# Side-chain replacements in a minibinder against a glyoxalase-family protein

A loop phenylalanine, with its large aromatic ring among smaller glycine, aspartate and threonine residues, is the most distinctive residue of the site examined here. The target is a glyoxalase/bleomycin resistance/dioxygenase family protein from Actinomycetota, and the sequence may represent one domain of it.

Target sequence: MTATEAPTIVTGVDFVSVPTQDIERAVAFYGATLGLRRSMYRPDRNFAEFETGTVTLSVLDPERMGVGSFQRNANHVALQVEDVAAARAELEARGVTFMGDIFDTGVCHMAFFADPDGNALMLHHRYAPRVPEG

The binder is a helical miniprotein of 76 residues.

Starting design: SDGLTPQQKMDRLTKRVMKGAAAFLKQAKKENPDMTSAEIRADPAITKAFFAFMGKEMKGEKNPDWIPIARIIYLH

Computed backbone of the complex, before any changes:
Amino acid sequence: MTATEAPTIVTGVDFVSVPTQDIERAVAFYGATLGLRRSMYRPDRNFAEFETGTVTLSVLDPERMGVGSFQRNANHVALQVEDVAAARAELEARGVTFMGDIFDTGVCHMAFFADPDGNALMLHHRYAPRVPEG
Amino acid sequence: SDGLTPQQKMDRLTKRVMKGAAAFLKQAKKENPDMTSAEIRADPAITKAFFAFMGKEMKGEKNPDWIPIARIIYLH
């Protein structure tokens, strides 16, 4: 007799997409500035992929691909780090400008910034334990 | 003044949201000294009050990008 729990339909997130107006500039940012491993780069297709350790970050130029106009992502992608203050200091040394101070929510630290196309990003580290629901 | 870059405008907006959110959370903790920060953020009435407060704090703001900032600050 199998357990009565139904299998989940969705088993994960394979990638999150961000748009760019300049694939070479975006590749320099995600690869060199953020230090993400580039897993694919097709400059002839204005497309690149970067690995975050859990999810692939896909970068594409929608106007060059003919699939729409550029529109920046206004909803932040939260990039996990071990220490938000230390990571912020390193990225500032690499030329990243942050928006506001490090914010402490009472459960995590957040630092807000953007990529060169204005896509919303943040550094994030949760220091409070996650409590099981219910 | 209005010679700000888009990044400088977003920095100012983000700082306004952070200031309001920090003020609300400080007052909420003062009013609920026996609650943890996690319990405060999970309380439905306090959550409703937070977003009502932020709506007042950001009254007149034309750039709606403050909304996702306030959501992510409060809900995470």

All structures and binding outcomes are computed, and none is measured. Each trial applies its replacements to the incumbent, the best design so far, and is compared with it. Replacements always refer to binder residues.

## Helices 1 and 2 along the target's 97–107 loop

Trial 1 evaluates M18Q+R41K, and the result is predicted to bind more tightly than the starting design. The start has no reliably modelled position on the target, whereas this variant settles along the loop. Binder Q18, in helix 1, lies against target G100, D101 and F103 and hydrogen-bonds to the D101 backbone. Binder K41, in helix 2, touches target T105 and V107 and hydrogen-bonds to the T105 backbone. Loops often leave backbone groups free for such bonds, although the share of each replacement is unresolved. Both are carried forward.

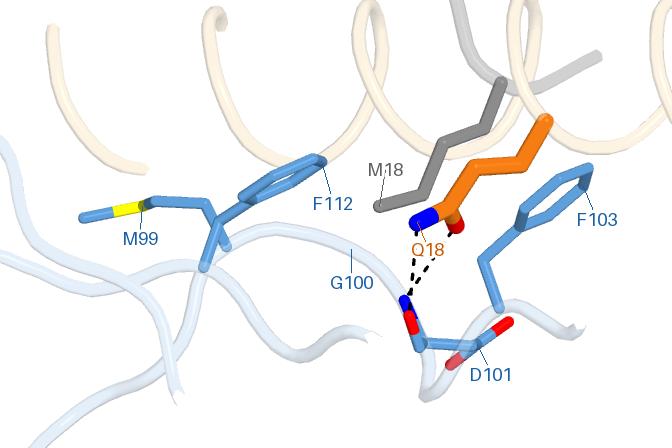
M18Q beside target M99, G100, D101, F103 and F112, with the old side chain gray, the new one orange and target residues blue. Here and below, any dashes link polar atoms that lie close in one sampled model; some don't hold up in repeat predictions, and the text doesn't count them.

Trial 2 concerns K15D+L25F+K41F, which hurts predicted binding. In the incumbent, binder K15 meets target G100 and D101, and binder L25 meets target F103 and T105. The variant cannot be placed with confidence. Aspartate at 15 may repel target D101, and a phenylalanine side chain at 41 cannot supply lysine's hydrogen bond. The incumbent stays.

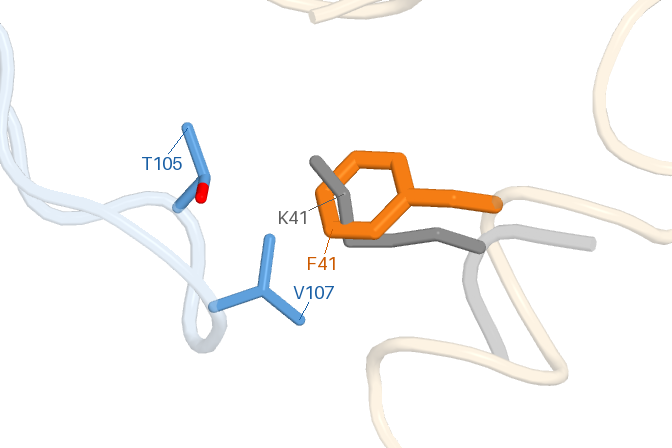
K41F with target T105 and V107.

In trial 3, Q7R+D11L is predicted to bind far more loosely than the incumbent and is discarded. Early in helix 1, binder Q7 rests against target T97, while binder D11 hydrogen-bonds to the backbone of target G100. Leucine has no polar group to keep that bond, which may be why no dependable complex emerges.

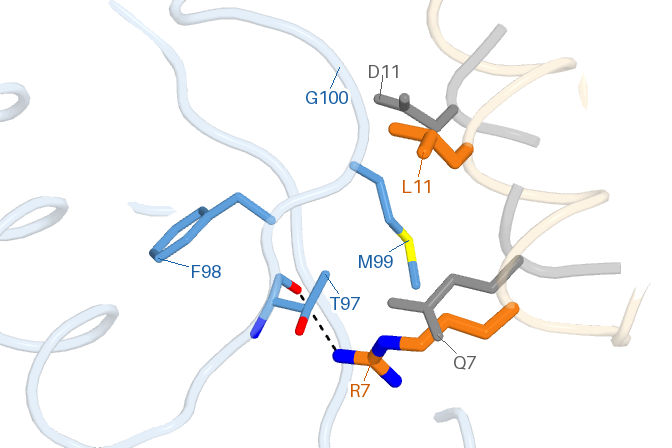
D11L and Q7R with target T97, F98, M99 and G100.

## Helix 4 on the target's strands, and the adjoining loop contacts

In trial 4, A42Q+I72N does not appreciably alter predicted binding. Binder I72, in helix 4, contacts target H76, M110 and F112. Asparagine keeps the latter two, reaches target M122 and hydrogen-bonds to target H76. Binder Q42 adds a backbone hydrogen bond to target V131, where alanine has no lasting contact, and binder D65 pairs with target R72. Packing lost at binder T14, A21 and K41 may offset these gains, and the pair is not adopted.

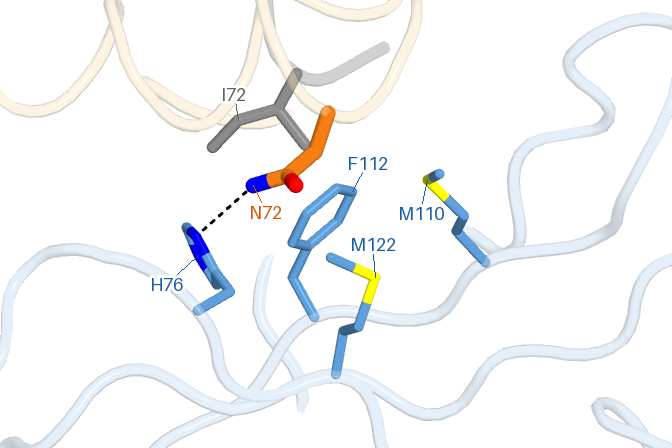
I72N with target H76, M110, F112 and M122.

Trial 5 introduces T14Y+Q18K, and the computed consequence for complex formation is a large loss. Binder T14 ordinarily fits against target M99, G100 and F112, one helical turn from Q18. The variant has no well-defined binding position. Tyrosine may be too large for threonine's space, and lysine may be a poor substitute for the glutamine amide. T14 and Q18 are retained.

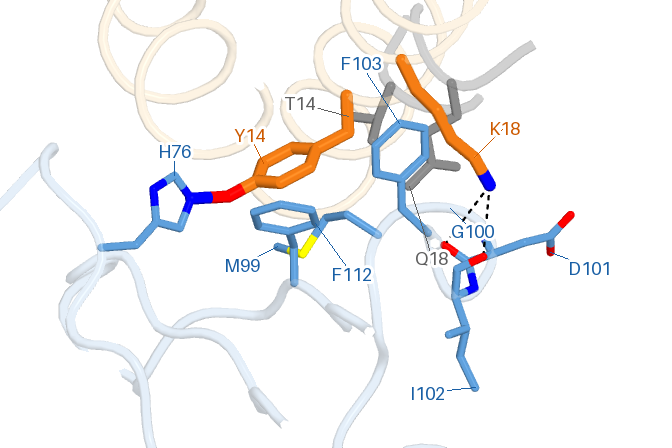
T14Y and Q18K with target residues including M99, G100, D101, F103 and F112.

Trial 6 evaluates Q18L+L25H, and the resulting binder is predicted to be far looser than the incumbent. Both original residues touch target F103, and the variant no longer docks convincingly. Leucine at 18 cannot bond to the backbone of target D101, while histidine at 25 brings polarity to a largely hydrophobic contact. Either could contribute, and neither is kept.

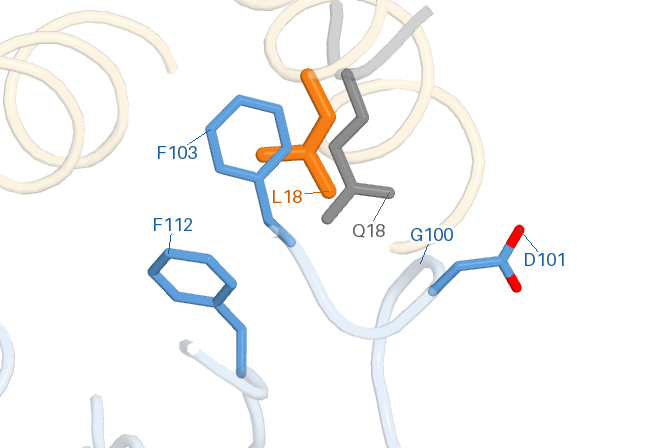
Q18L with target G100, D101, F103 and F112.

Trial 7 turns to K15P+A22G+K41E+I72A, which weakens predicted binding. Binder P15 and G22 only graze target G100 and F103, respectively, and binder A72 no longer reaches target M110. Binder E41 trades lysine's loop contacts for a salt bridge to target R126. Helix 4 gains contacts elsewhere, but helix 1 loses some with target T97 and G100. Proline and glycine both tend to destabilize helices, which could explain that retreat. The incumbent stands.

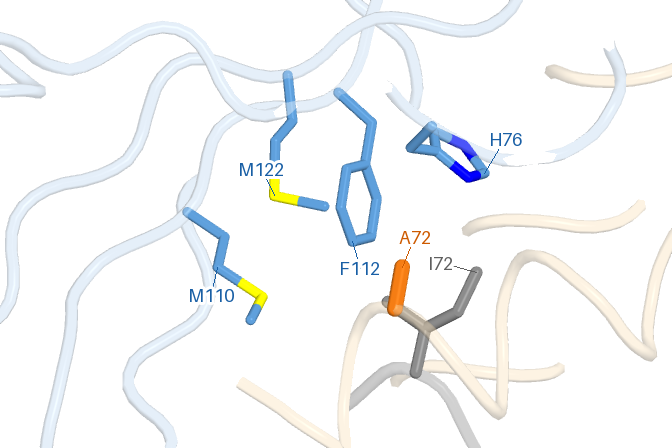
I72A with target H76, M110, F112 and M122.

## Hydrophobic and charged contacts around the site

In trial 8, Q7L+K15R+A42Q+P68N is expected to bind more tightly than the incumbent. Binder L7 keeps the contact with target T97 and adds M99, a natural partner for leucine. Binder R15 turns simple packing against target D101 into a salt bridge, despite approaching the like charge of target R88. Binder Q42 now touches target V131, while position 68 has no persistent contact before or after. Elsewhere, binder D65 pairs with target R72, and binder K41 loses its packing against target T105. No single replacement can be credited, and all four enter the incumbent.

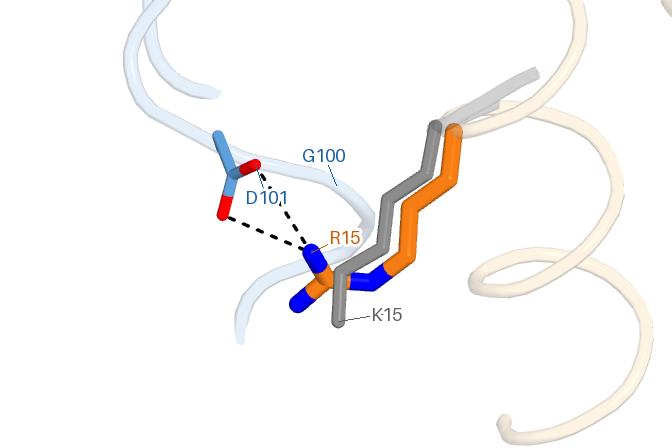
K15R with target G100 and D101.

In trial 9, L25M+D65E leaves predicted binding about the same. Binder M25 keeps leucine's contact with target F103 and adds T105, while binder E65 preserves the salt bridge to target R72. Both replacements conserve the side chain's character, which probably explains the tolerance. Neither is adopted.

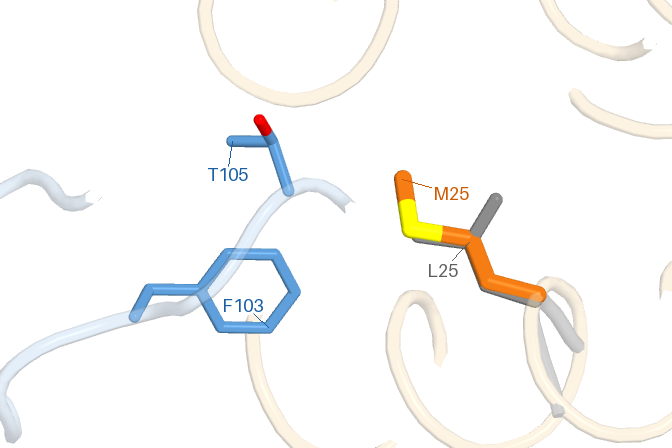
L25M with target F103 and T105.

Trial 10 introduces L7F+A38R+K41R+I72T, and the modelled effect on binding is a loss. Binder F7 adds target F98, and binder R38 and R41 hydrogen-bond to the backbones of target V131 and T105, respectively. However, binder T72 lacks isoleucine's contact with target H76, and binder Q42 leaves target V131. The added bonds apparently do not compensate, and the incumbent stays.

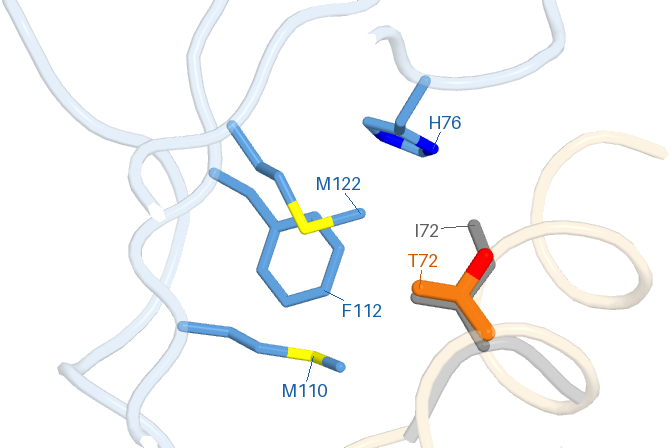
I72T with target H76, M110, F112 and M122.

## The surfaces around target F103 and V131

Trial 11 evaluates A22V+E39R+D65P, and the result is predicted to bind far more loosely than the incumbent. Beforehand, binder A22 sits against target F103, binder E39 brushes target V131, and binder D65 pairs with target R72. Afterwards, the binder's placement is uncertain. Branched valine may crowd the ring, while proline removes a charge and could disturb helix 4. The set is dropped.

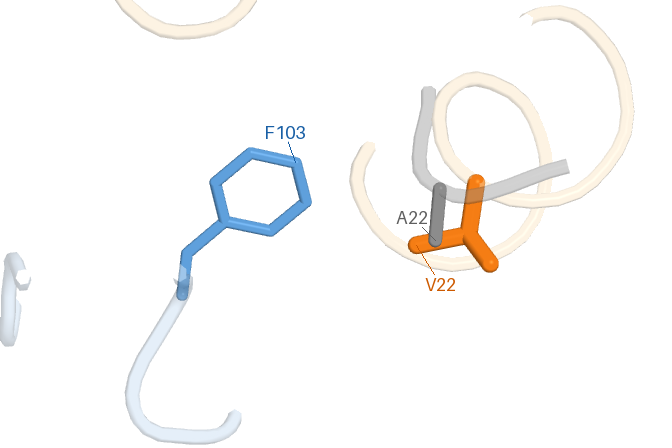
A22V with target F103.

Trial 12 concerns Q18Y+A38W+K41S, which greatly hurts predicted binding and is not kept. The replaced residues touch target G100, D101 and F103 (from Q18), target V131 (from A38) and target V107 (from K41). With no reliable model of the new complex, crowding by the aromatic rings and the short reach of serine remain only possible causes.

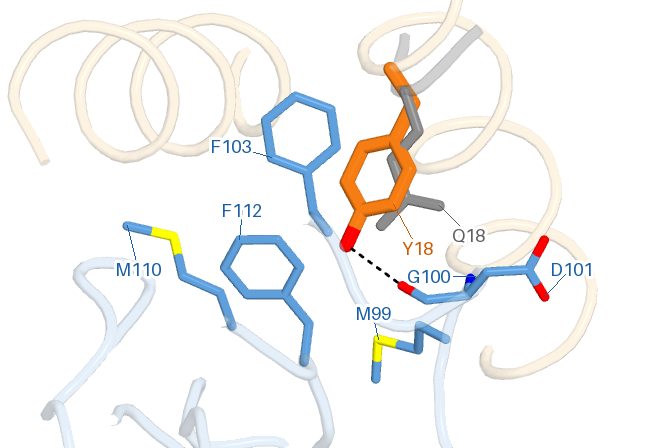
Q18Y with target M99, G100, D101, F103, M110 and F112.

In trial 13, M10Y+R15K+Q18N+A38W is expected to bind far more loosely than the incumbent, and it yields no clear binding arrangement. Lysine and asparagine keep the chemistry of binder R15 and Q18 but may fall short of target D101. Tyrosine and tryptophan add bulk where binder M10 meets target M99 and binder A38 meets target V131. Reach and crowding cannot be separated here, and the incumbent holds.

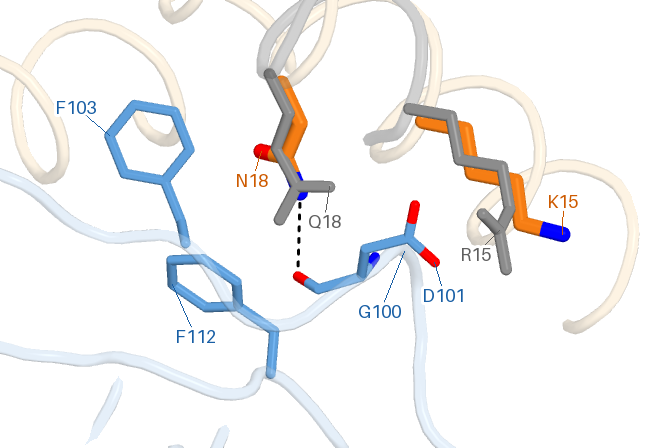
Q18N and R15K with target G100, D101, F103 and F112.

In trial 14, L7F+A22M+I73Q sharply reduces predicted binding. Binder F7 again adds target F98, but binder M22, though larger than alanine, scarcely meets target F103. Binder Q73 keeps isoleucine's contacts with target F103 and F112, now presenting a polar amide to those rings. The salt bridge from binder D65 to target R72 also disappears. Poorer hydrophobic cover of the rings is a plausible cause, and the set is discarded.

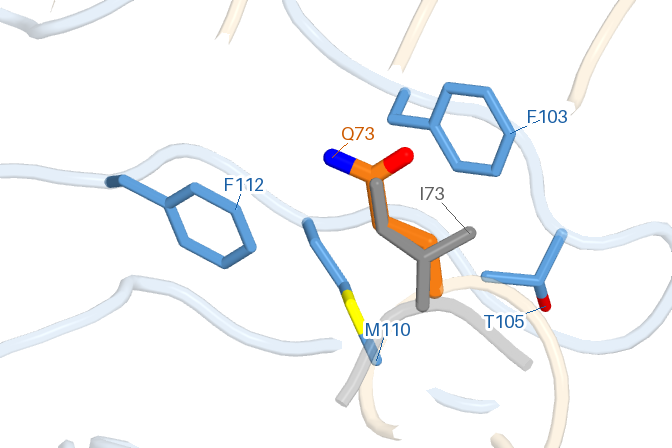
I73Q with target F103, T105, M110 and F112.

Trial 15 introduces Q18A+A38R, and the computed consequence for binding is a large loss. Alanine at 18 cannot hydrogen-bond to target D101 and offers little surface to target G100 and F103, while arginine replaces a small residue beside target V131. The variant cannot be docked reliably. Because A38R permits a defined complex in trial 10, suspicion falls more on Q18A, without isolating it. The incumbent is unchanged.

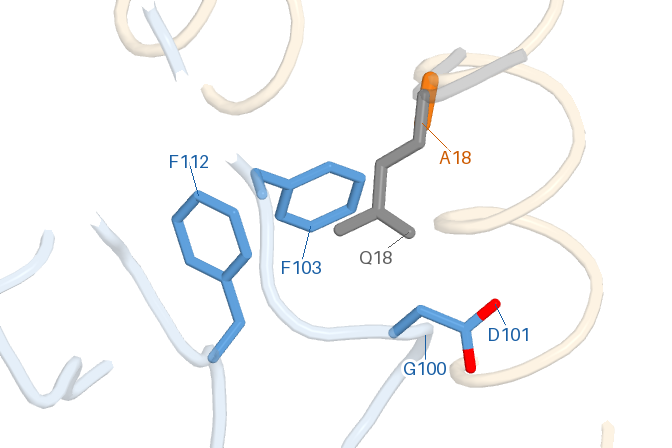
Q18A with target G100, D101, F103 and F112.

## The patch beside target H76 and the face of helix 1

Trial 16 evaluates L7F+A38S+I72N, and the result is predicted to bind about as tightly as the incumbent. Binder F7 adds target F98, while binder S38 leaves target V131 and only skims V107. Binder N72 hydrogen-bonds to target H76 and keeps target M122, but loses M110 and F112. The gains and losses appear to balance, and nothing is carried forward.

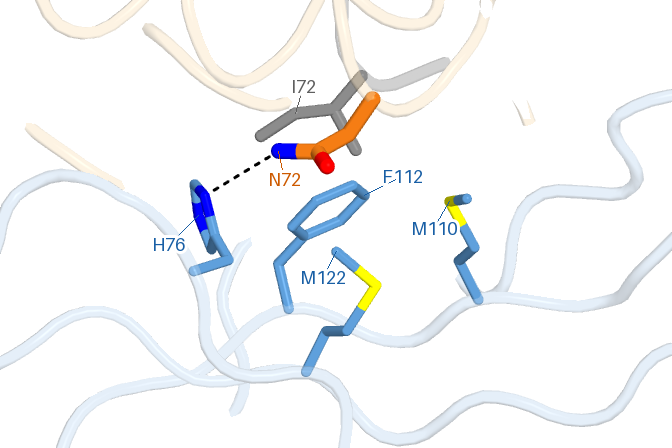
I72N with target H76, M110, F112 and M122.

Trial 17 turns to L7I+A21L, which severely weakens predicted binding. In the incumbent, binder L7 covers target T97 and M99, and binder A21 lies against target F103. The variant has no settled position. Leucine at 21 may be too large for that close approach, although the different branching at 7 could also matter. Both original residues stay.

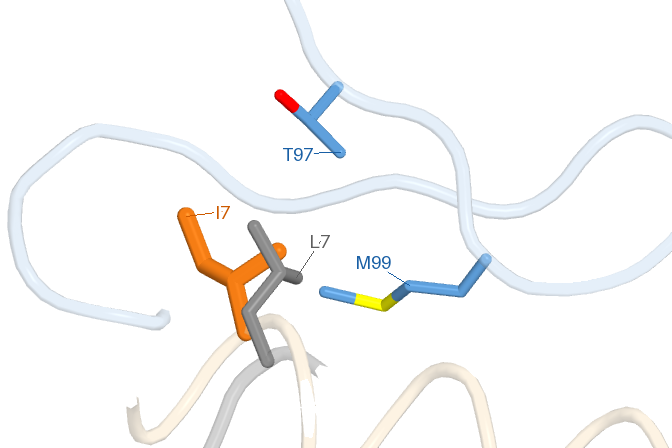
L7I with target T97 and M99.

In trial 18, K56E+I72N+Y74M is predicted to bind far more tightly than the incumbent and replaces it. Binder N72 converts isoleucine's packing against target H76 into a hydrogen bond while keeping target M110, F112 and M122. Binder K41 regains target T105, and binder D11 loses its packing against target M99. Binder positions 56, in helix 3, and 74, in helix 4, make no sustained target contact before or after. Since I72N also appears in two neutral trials, the contacts do not explain the size of the gain. An indirect effect on the binder's fold or charge is possible.

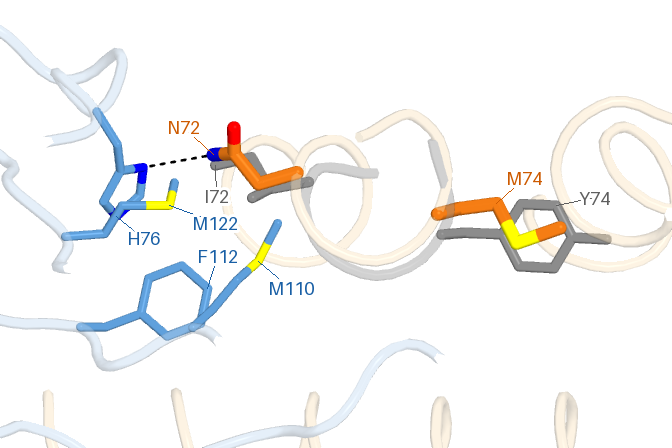
I72N and Y74M with target H76, M110, F112 and M122.

In trial 19, M10R+Q18M+K41E reduces predicted binding. Binder R10 keeps target M99 and hydrogen-bonds to the backbone of target G118, but brings its positive charge close to target R72. Binder M18 adds target F112 while giving up the bond to D101. Binder E41 loses target T105 and forms a salt bridge with target R126. Repulsion and the lost glutamine bond may outweigh the new contacts, and the set is not adopted.

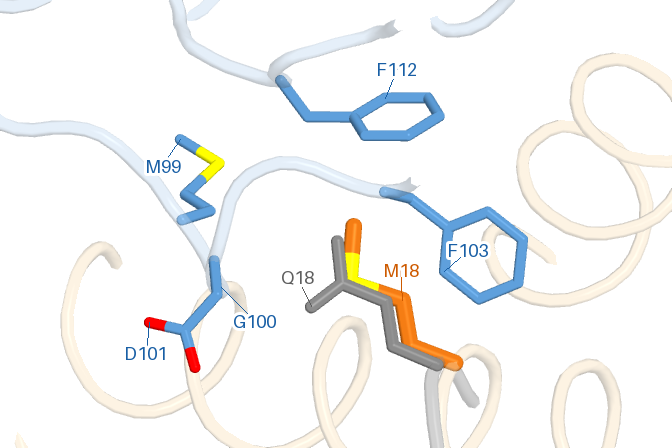
Q18M with target M99, G100, D101, F103 and F112.

## The whole interface

The best design is that of trial 18, which carries Q7L+K15R+M18Q+R41K+A42Q+K56E+P68N+I72N+Y74M. It is predicted to bind far better than the start, and its interface is modelled with confidence.

Final design: SDGLTPLQKMDRLTRRVQKGAAAFLKQAKKENPDMTSAEIKQDPAITKAFFAFMGEEMKGEKNPDWINIARNIMLH

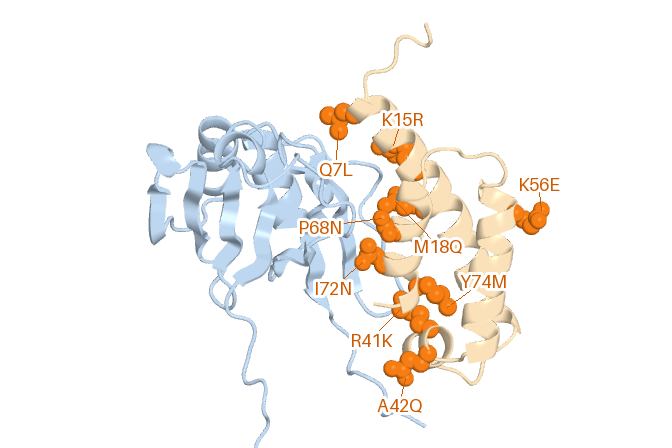
The final complex, with the target pale blue, the binder pale orange and side chains that differ from the start as orange spheres.

The predictions favor a binder whose helix 1 follows the target loop from T97 to F103, pairing polar side chains with its backbone and nonpolar ones with its hydrophobic residues. Because every trial combines replacements, the preferences at single positions are inferences. Binder L7, M10 and compact T14 surround target M99. Binder D11 and Q18 hydrogen-bond to the backbones of target G100 and D101, and binder R15 complements the charge of D101. Every trial that replaces Q18 fares worse. Around target F103, the models favor small residues at binder 21 and 22 and hydrophobic ones at 25 and 73.

On helix 2, the favored arrangement has lysine at 41 against target T105 and V107, with alanine at 38 and glutamine at 42 beside target V131. On helix 4, it has an acidic residue at 65 facing target R72, and asparagine or isoleucine at 72 spanning target H76 and the strand residues M110, F112 and M122. Binder E56 and M74 accompany a large predicted gain without steady target contact.

The predictions disfavor combinations that add bulk at binder 14, 21, 22 or 38, remove the polar groups at 11 or 18, place proline or glycine within helix 1, or bring like charges toward target D101 or R72.